# Designing an antibody Fv against the toxin RelE

The target is the addiction module toxin RelE from the Parcubacteria group: MQEWQVEFTGEAENGLAKFGRPIRRRIIDRLDWLAKNFNDATPLPLGGDWKGFFKLRIGNWRALYKIEFQRRIITVHYIDIRDKIYRRRK

The starting binder is an antibody Fv: VH: QVQLQQSGGGLVQPGGSMKIFCAASGFTFSDYEMDWVRQSPEKGLEWVAEIPQGKTLQETYYAESVKGRFTITRDDSKSRMSLQMNSLRAEDTGIYYCSGTQRTLDYWGQGTTVTVSS VL: DIQLTQTPLSLPVSLGDQASISCRSSQSVLSEDGINYLHWYLQKPGQSPKLLIYKASNRASGVPDRFSGSGSGTDFTLKISSVEAEDLGVYFCSQDYKPWTFGGGTKLEIK

A model of the two together, with the target as the first chain:
């Protein structure tokens, strides 16, 4: 069984809490899709100060995540609007 | 046939604790998110907390004014939701409504008055 | 945070009048999917609020067709084509595009 799981950091949970319930549902559905399809997905890596992170596009929003291959866990670190998410300090 | 029956509430001193309840019937409780919304003359309607339906990655959510002090829980086997309120303040005074939420705040309970006064 | 401003605060009417209530949001509640996450409720005296209109223009079950909602983005209107006694009370708008907020209410009352 190649089941991938999604986890959220505290920072990602704080980001998610800034959305209304219907938008949170869209974000969660997209992350669930990523987990269910991860074996066929092409993760989009980031460079520079964000080395080791990958991005998922959700309309005008981005989720930045890390991958733990041994445990099959996708850990979401940040969720924010497209231009604001890259201005964050880790 | 849809009914949200609330219980609990009453008078409590600042710094005290209280638990209020919402019991549902006439709909499939586990298919709904549940919310608490409070009403006061000073602030009008104010959202307090939300708990998603089961089988979701979502967590519980709280208004900033209550975060860390209030805890929302649900028991789908009993079609019941509760709100534990700790470290109560005068500004928490109001009528608390539970809501069964799908499209928006679809169903509302009758309201439970919480009064925080010394 | 999205602030909702309702006008007027009080709307005196005679039975049978047309009534119009405005809700203006500080930010757009229109999502990329074309949905306005703006809703209307009526709170009759001594009662809890009840849903009237969801997603700007959809009537909830059992709501008479004299109620209609319109608008998009930041400006929304609730209309009552012919006011009846059972329509009296306080009307609230709400949004959940961001965390829930509510308008301050519009009291519909007899002249």
């Amino acid at each position: 069984m190649q089941e991938w799981q999604v986890e959220f950091t505290g920072e990602a949970e704080n980001g998610l809490a800034k959305f209304g319930r219907p938008i949170r549902r869209r974000i969660i559905d997209r992350l669930d899709w990523l987990a269910k399809n991860f074996n066929d997905a092409t993760p989009l890596p980031l460079g520079g100060d964000w080395k080791g992170f990958f991005k998922l596009r959700i309309g005008n929003w981005r989720a930045l995540y890390k991958i733990e291959f041994q445990r099959r866990i996708i850990t979401v670190h940040y969720i924010d609007i497209r231009d604001k998410i890259y201005r964050r300090r880790k | 046939q849809v009914q949200l029956q609330q219980s609990g509430g009453g008078l409590v001193q600042p710094g005290g604790s209280m638990k209020i309840f919402c019991a549902a019937s006439g709909f499939t409780f586990s298919d709904y998110e549940m919310d608490w919304v409070r009403q006061s003359p000073e602030k009008g309607l104010e959202w307090v907390a939300e708990i998603p339906q089961g089988k979701t990655l979502q967590e519980t959510y709280y208004a900033e004014s209550v975060k860390g002090r209030f805890t929302i829980t649900r028991d789908d086997s009993k079609s019941r939701m509760s709100l534990q309120m700790n470290s109560l303040r005068a500004e928490d005074t109001g009528i608390y409504y539970c809501s069964g939420t799908q499209r928006t705040l679809d169903y509302w309970g009758q309201g439970t008055t919480v009064t925080v006064s010394s | 945070d999205i602030q909702l401003t309702q006008t007027p605060l009080s709307l005196p009417v005679s039975l049978g009048d047309q009534a119009s209530i405005s809700c203006r949001s500080s930010q757009s509640v229109l999502s990329e999917d074309g949905i306005n996450y703006l809703h209307w409720y009526l709170q009759k005296p001594g009662q809890s609020p009840k849903l009237l209109i969801y997603k700007a223009s959809n009537r909830a079950s059992g709501v008479p067709d004299r109620f209609s909602g319109s608008g998009s983005g930041t400006d929304f209107t609730l209309k009552i084509s012919s006011v009846e006694a059972e329509d009296l009370g306080v009307y609230f708008c709400s949004q959940d595009y961001k965390p829930w907020t509510f308008g301050g209410g519009t009291k519909l009352e007899i002249k």

The prefixes H: and L: mark the binder's heavy and light chains, each numbered sequentially, and unprefixed residues belong to the target. All structures and effects on binding described here come from computation, not experiment.

The site centers on an arginine-rich helical stretch following the loop at Phe19 and Gly20. In the starting model, H:Glu33 and L:Asp96 form salt bridges with Arg21, H:Glu50 with Arg24, and L:Glu32 with Arg26. Nonpolar contacts reach Pro22, Ile23, Ile28 and the strand residue Val6. Each candidate is made from the best design so far, the incumbent, and compared with it.

## Candidate 1: L:lysine 98 to aspartate

L:Lys98, in CDR-L3, grazes Lys18, Phe19 and Gly20. After its mutation to aspartate, the binder is predicted to hold the target far more loosely than the incumbent does.

The model finds no reliable binding pose. An acid might seem suited to this basic surface, and the lysine's faint contacts do not explain the loss. Reversing the charge may disturb the loop that carries L:Asp96.

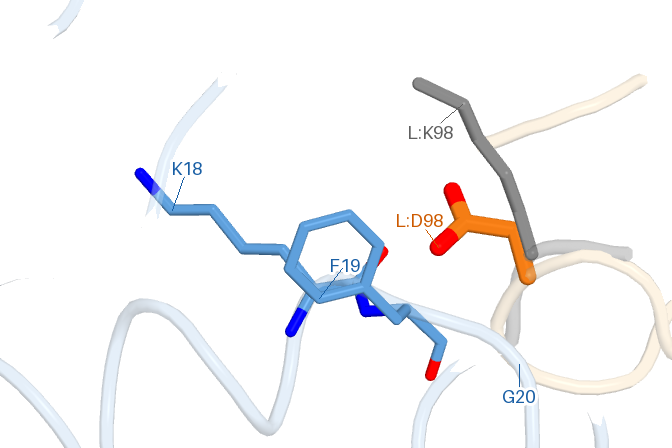
L:Lys98 to aspartate, overlaid on the incumbent's pose near Lys18, Phe19 and Gly20, with the old side chain gray, the new one orange and target residues blue. Throughout, dashed lines are the polar contacts of just the one model drawn; the text follows the consensus of the predictions, so the two can differ.

## Candidate 2: L:tyrosine 97 to histidine

L:Tyr97 rests against Ile23, and its backbone hydrogen-bonds to that of Gly20. With histidine here, the predicted interface becomes neither stronger nor weaker, and the incumbent stays.

The Ile23 contact disappears, but the hydrogen bond survives. The main chain, which both residues share, probably matters more than the particular ring.

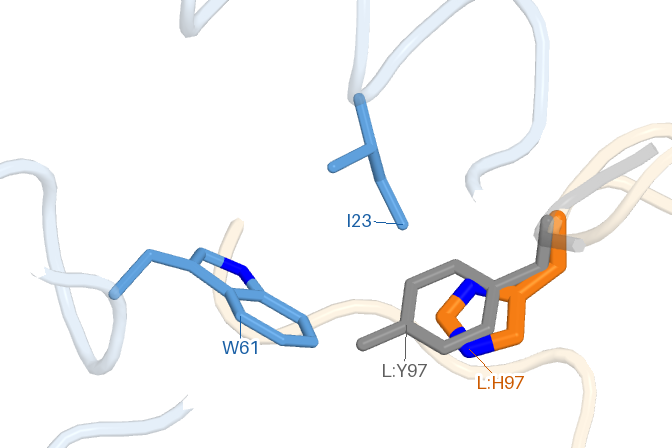
L:Tyr97 to histidine, with Ile23 and Trp61.

## Candidate 3: H:leucine 57 to valine

H:Leu57, in CDR-H2, lies against Val6 and Ile28. Computationally, the binder carrying valine binds comparably to the incumbent, so leucine remains.

Valine contacts Phe8 instead, apparently exchanging one hydrophobic contact for another of similar worth.

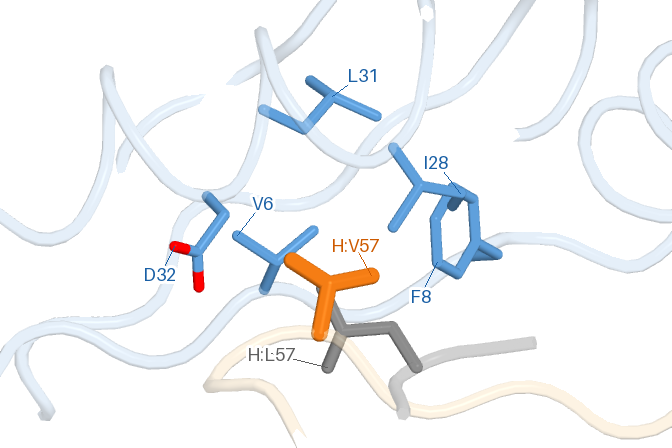
H:Leu57 to valine, with Val6, Phe8, Ile28, Leu31 and Asp32.

## Candidate 4: L:tyrosine 37 to threonine

L:Tyr37, in CDR-L1, sits against Pro22. The mutation to threonine reduces predicted binding and is discarded.

Threonine only brushes Pro22. Aromatic rings pair well with proline rings, and a short, branched side chain probably cannot supply the same surface.

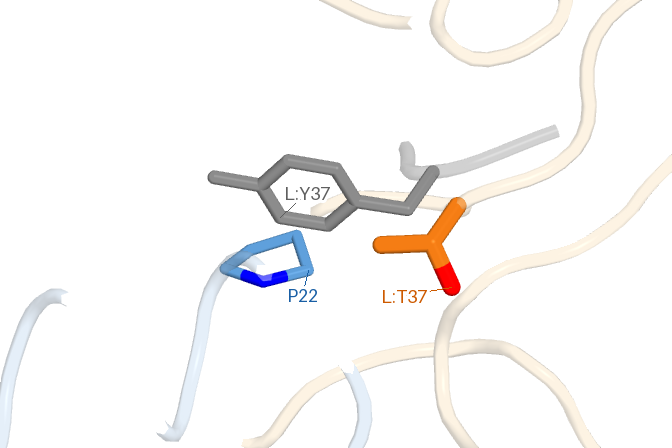
L:Tyr37 to threonine, with Pro22.

## Candidate 5: H:lysine 55 to glutamate and H:aspartate 106 to asparagine

Neither H:Lys55 in CDR-H2 nor H:Asp106 in CDR-H3 makes lasting contact with the target. When the double mutant is set against the incumbent, the predicted advantage goes to the candidate. It becomes the incumbent, and both mutations carry forward.

The new residues also stay clear of the target. Elsewhere, H:Asp35 gains a salt bridge with Arg21, while H:Gln102 loses a backbone hydrogen bond to it. The pair makes the binder more negative, which may suit the basic site, but neither mutation can be credited separately.

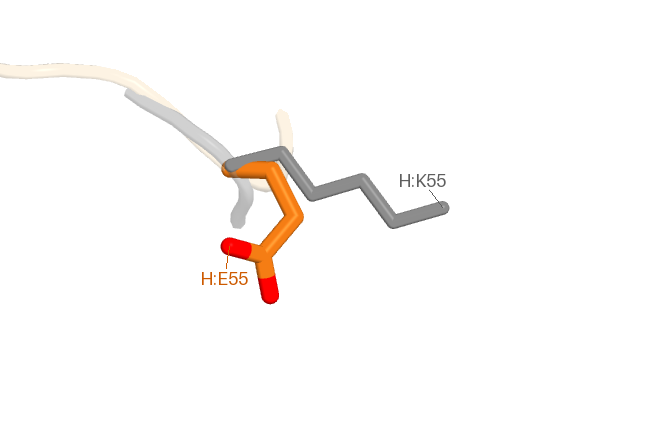
H:Lys55 to glutamate, with no target residue close enough to be drawn.

## Candidate 6: H:leucine 57 to serine

In the new incumbent, H:Leu57 touches Val6, Ile28 and Asp32. After mutation to serine, the binder is expected to hold on about as tightly as the incumbent, which keeps its place.

The pose shifts, leaving serine in glancing contact with Asn14 and Ala17. Since a small polar residue serves as well, leucine's hydrophobic packing appears dispensable.

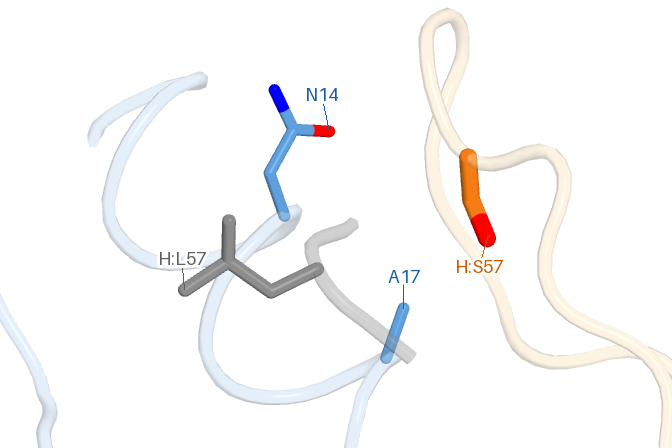
H:Leu57 to serine near Asn14 and Ala17, with the incumbent overlaid on the new pose.

## Candidate 7: H:leucine 57 to glutamate and H:arginine 103 to aspartate

H:Leu57 meets Val6, Ile28 and Asp32, while H:Arg103 in CDR-H3 skims Arg25. Under these two acidic mutations, the modelled interface becomes much weaker.

No dependable pose emerges. Glutamate could be unwelcome beside hydrophobic residues and Asp32, or the charge reversal could upset CDR-H3. The two effects cannot be separated, but added negative charge is evidently no general recipe.

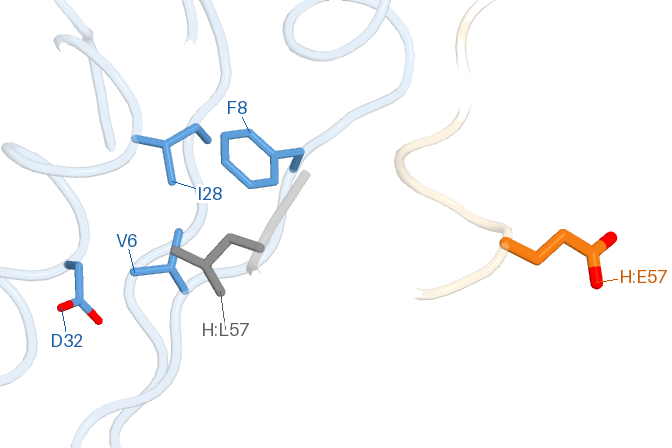
H:Leu57 to glutamate, overlaid on the incumbent's pose near Val6, Phe8, Ile28 and Asp32.

## Candidate 8: H:threonine 101 to alanine and L:serine 31 to threonine

H:Thr101 presses against Arg21, and L:Ser31 lightly touches Ile23, Arg26 and Trp61. Computationally, the binder carrying both mutations compares unfavorably with the incumbent.

It adopts a different pose, in which H:Ala101 grazes Arg25 and L:Thr31 has no persistent partner. Lost support for Arg21 is a plausible cause, although the light-chain mutation may contribute.

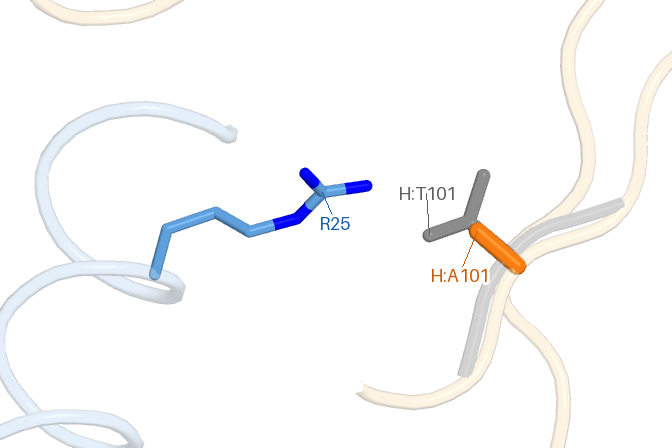
H:Thr101 to alanine near Arg25, with the incumbent overlaid on the new pose.

## Candidate 9: H:glutamate 50 to serine and L:tyrosine 37 to tryptophan

H:Glu50 lies against Arg21 and forms salt bridges with it and Arg24. L:Tyr37 covers Pro22 and Ile23. Together, serine and tryptophan lower predicted binding.

The binder docks differently. H:Ser50 scarcely reaches the arginines, and L:Trp37 lies against Arg25, Arg26 and Asp29. The missing salt bridges, the bulkier ring or both could be responsible.

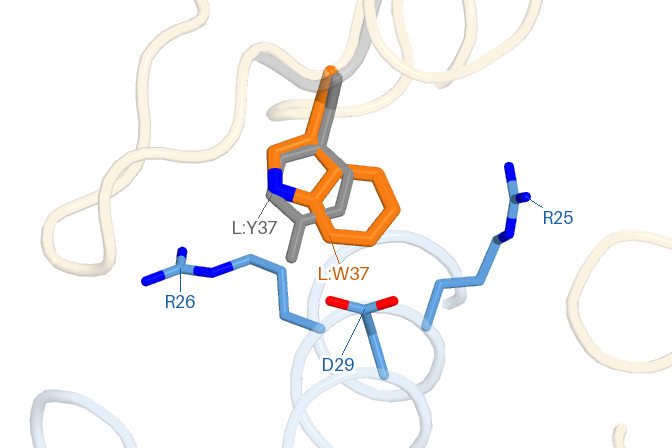
L:Tyr37 to tryptophan near Arg25, Arg26 and Asp29, with the incumbent overlaid on the new pose.

## Candidate 10: H:threonine 101 to alanine and L:tyrosine 37 to isoleucine

H:Thr101 contacts Arg21, and L:Tyr37 contacts Pro22 and Ile23. Between this double mutant and the incumbent, the incumbent has a large predicted advantage.

The model cannot place the candidate with confidence. Shortening both side chains may strip support from consecutive target residues, though each mutation's share is unknown.

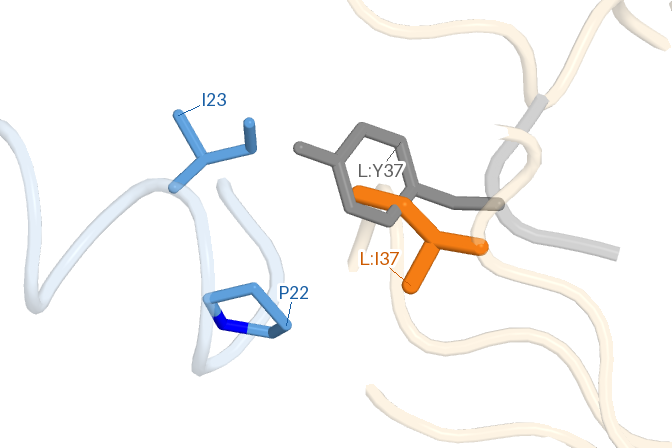
L:Tyr37 to isoleucine, with Pro22 and Ile23.

## Candidate 11: L:proline 99 to phenylalanine

L:Pro99, in CDR-L3, rests on Lys18. After mutation to phenylalanine, the binder is predicted to grip the target more loosely than the incumbent does.

In a different pose, phenylalanine makes only marginal contact with Pro22. Proline restricts the backbone, so replacing it may alter the loop's shape as well as removing the Lys18 contact.

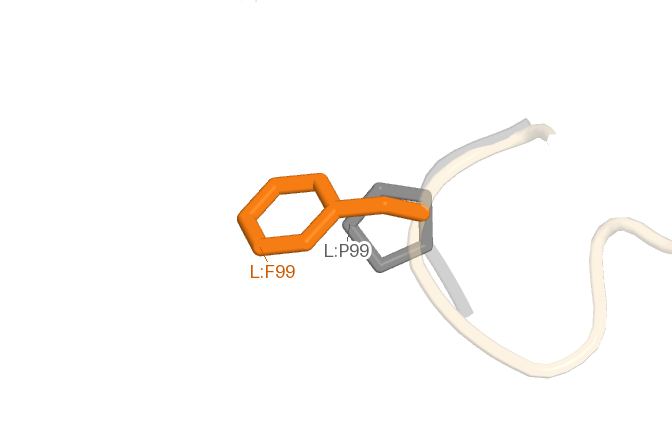
L:Pro99 to phenylalanine, with the incumbent overlaid on the new pose and no target residue close enough to be drawn.

## Candidate 12: L:tyrosine 37 to arginine

This mutation alone replaces the ring that covers Pro22 and Ile23. With arginine there, the computed interface becomes far weaker.

No trustworthy pose is found. Arginine lacks the aromatic ring and brings positive charge toward an arginine-rich helix, which may explain why it fares worse than threonine did.

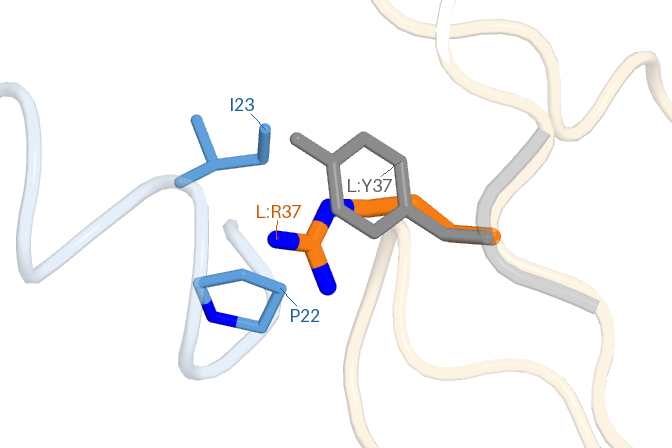
L:Tyr37 to arginine, overlaid on the incumbent's pose near Pro22 and Ile23.

## Candidate 13: L:proline 99 to glycine

Here the proline that contacts Lys18 gives way to the most flexible residue. In the computation, the glycine candidate binds less favorably than the incumbent.

Glycine just brushes Gly20. H:Pro52 gains contact with Ile28, and H:Gln53 hydrogen-bonds to Asp29 and the backbone of Arg25. However, H:Glu33 and H:Glu50 lose their packing against Arg21, and L:Glu32 its packing against Asn60. Since both large and small replacements fall short, proline's rigidity is probably what counts.

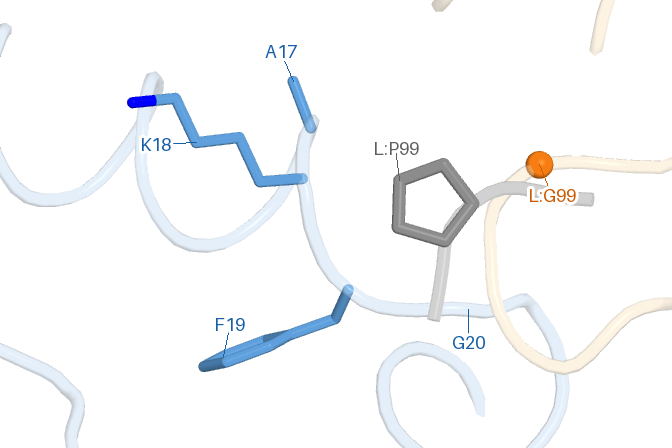
L:Pro99 to glycine, with Ala17, Lys18, Phe19 and Gly20.

## Candidate 14: H:threonine 101 to isoleucine and L:lysine 98 to aspartate

H:Thr101 lies against Arg21, while L:Lys98 skims Lys18, Phe19 and Gly20. The combined mutations sharply reduce predicted binding.

The pose changes, with H:Ile101 grazing Arg21 and Arg25, and L:Asp98 grazing Pro22. The aspartate was very costly by itself in candidate 1 and may account for the loss, so little can be concluded about isoleucine.

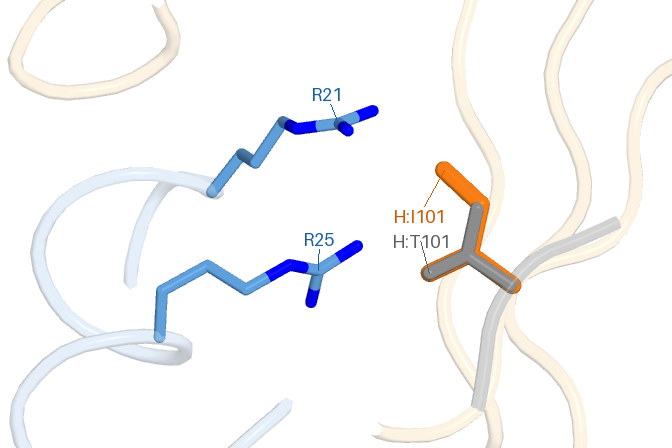
H:Thr101 to isoleucine near Arg21 and Arg25, with the incumbent overlaid on the new pose.

## Candidate 15: H:leucine 57 to isoleucine

The leucine touching Val6, Ile28 and Asp32 is exchanged for its isomer. In predicted binding, candidate and incumbent roughly tie, so leucine is retained.

Isoleucine keeps those partners and adds Phe8 and Leu31, while L:Glu32 gains contact with Trp61. As with valine and serine, the extent of packing at this position seems to matter little.

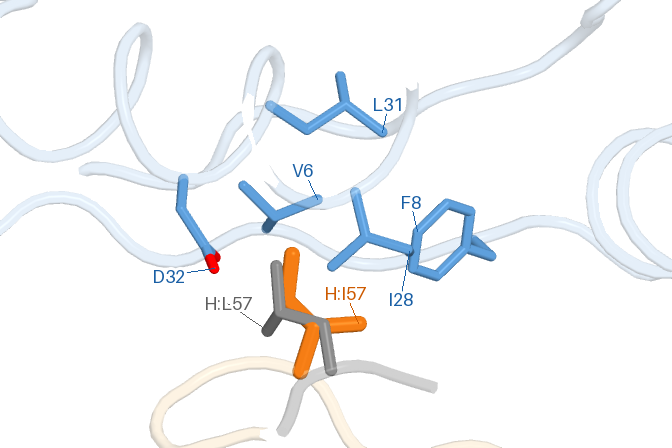
H:Leu57 to isoleucine, with Val6, Phe8, Ile28, Leu31 and Asp32.

## Candidate 16: H:proline 52 to alanine

H:Pro52, in CDR-H2, has no consistent contact with the target. After mutation to alanine, the binder is predicted to hold on more tightly, and this candidate becomes the incumbent.

Alanine itself only grazes Ile28. H:Gln53 now lies against Arg25 and hydrogen-bonds to Asp29, and the backbone of H:Asp31 hydrogen-bonds to Arg25. H:Glu33 loses packing against Arg21, and L:Tyr37 against Ile23. Removing proline may let the loop settle against the helix. Similar H:Gln53 contacts appeared in candidate 13, however, so they alone do not guarantee a gain.

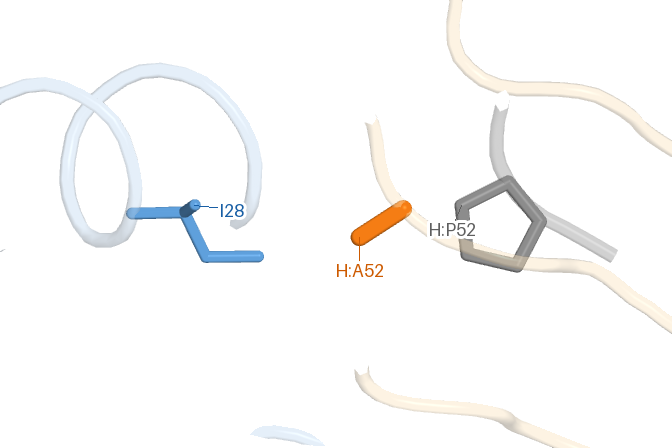
H:Pro52 to alanine, with Ile28.

## Candidate 17: L:glutamate 32 to lysine

L:Glu32, in CDR-L1, contacts Asn60 and Ile81 and makes a backbone hydrogen bond to Asn60. With lysine in its place, the predicted interface becomes much weaker, and the incumbent stands.

The model yields no convincing pose. Lysine could in principle make the same backbone bond, so repulsion from the basic surface around Arg26 is a likelier cause.

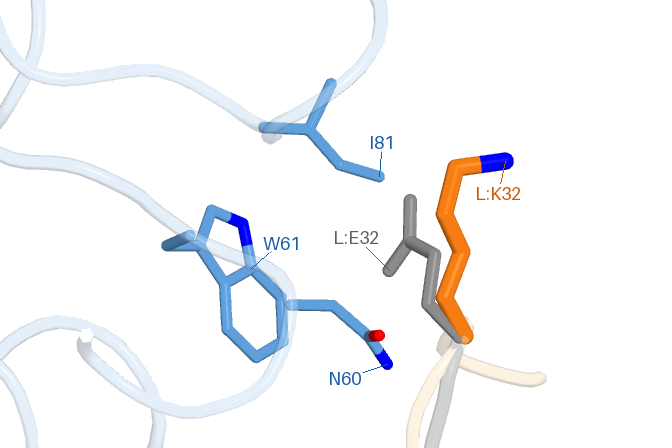
L:Glu32 to lysine, overlaid on the incumbent's pose near Asn60, Trp61 and Ile81.

## The resulting design

The best design overall is candidate 16: VH: QVQLQQSGGGLVQPGGSMKIFCAASGFTFSDYEMDWVRQSPEKGLEWVAEIAQGETLQETYYAESVKGRFTITRDDSKSRMSLQMNSLRAEDTGIYYCSGTQRTLNYWGQGTTVTVSS VL: DIQLTQTPLSLPVSLGDQASISCRSSQSVLSEDGINYLHWYLQKPGQSPKLLIYKASNRASGVPDRFSGSGSGTDFTLKISSVEAEDLGVYFCSQDYKPWTFGGGTKLEIK

It combines H:lysine 55 to glutamate, H:aspartate 106 to asparagine and H:proline 52 to alanine. Its interface is modelled with confidence, and its predicted binding is far better than that of the starting Fv. None of the replaced residues steadily touched the target, so the gains appear indirect.

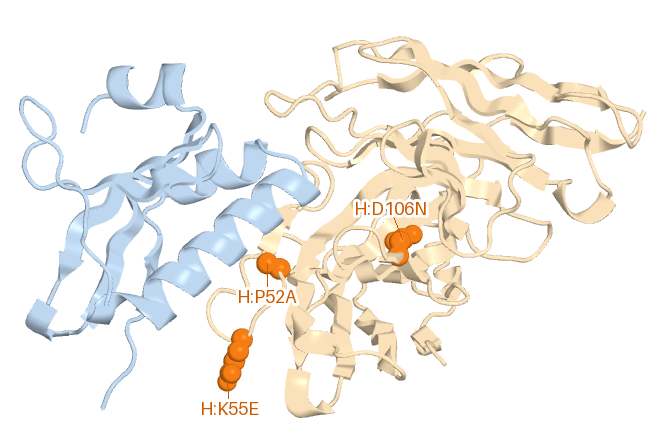
The final complex, with the target pale blue, the binder pale orange and side chains that differ from the start as orange spheres.

## What this target wants from a binder

The predictions favor acidic side chains placed precisely against the target's arginines. Arg21 is the center, forming salt bridges with H:Glu33, H:Asp35 and L:Asp96, hydrogen-bonding to H:Thr101 and resting against L:Trp100. Arg24 pairs with H:Glu50, Arg25 with H:Glu33, and Arg26 with L:Asp33. The acidic Asp29 instead takes H:Gln53 and H:Arg103. Several of these binder residues were never varied alone, so their importance is inferred from the model.

Around this core, the predictions favor tyrosine at L:37 against Pro22, proline at L:99, lysine over aspartate at L:98, and alanine over proline at H:52. L:97 tolerates histidine, which keeps the backbone bond to Gly20, and H:57 accepts various uncharged side chains. The changes to avoid are positive charge at L:32 or L:37, loss of the L:37 ring or the L:99 proline, and acids added merely because the target is basic.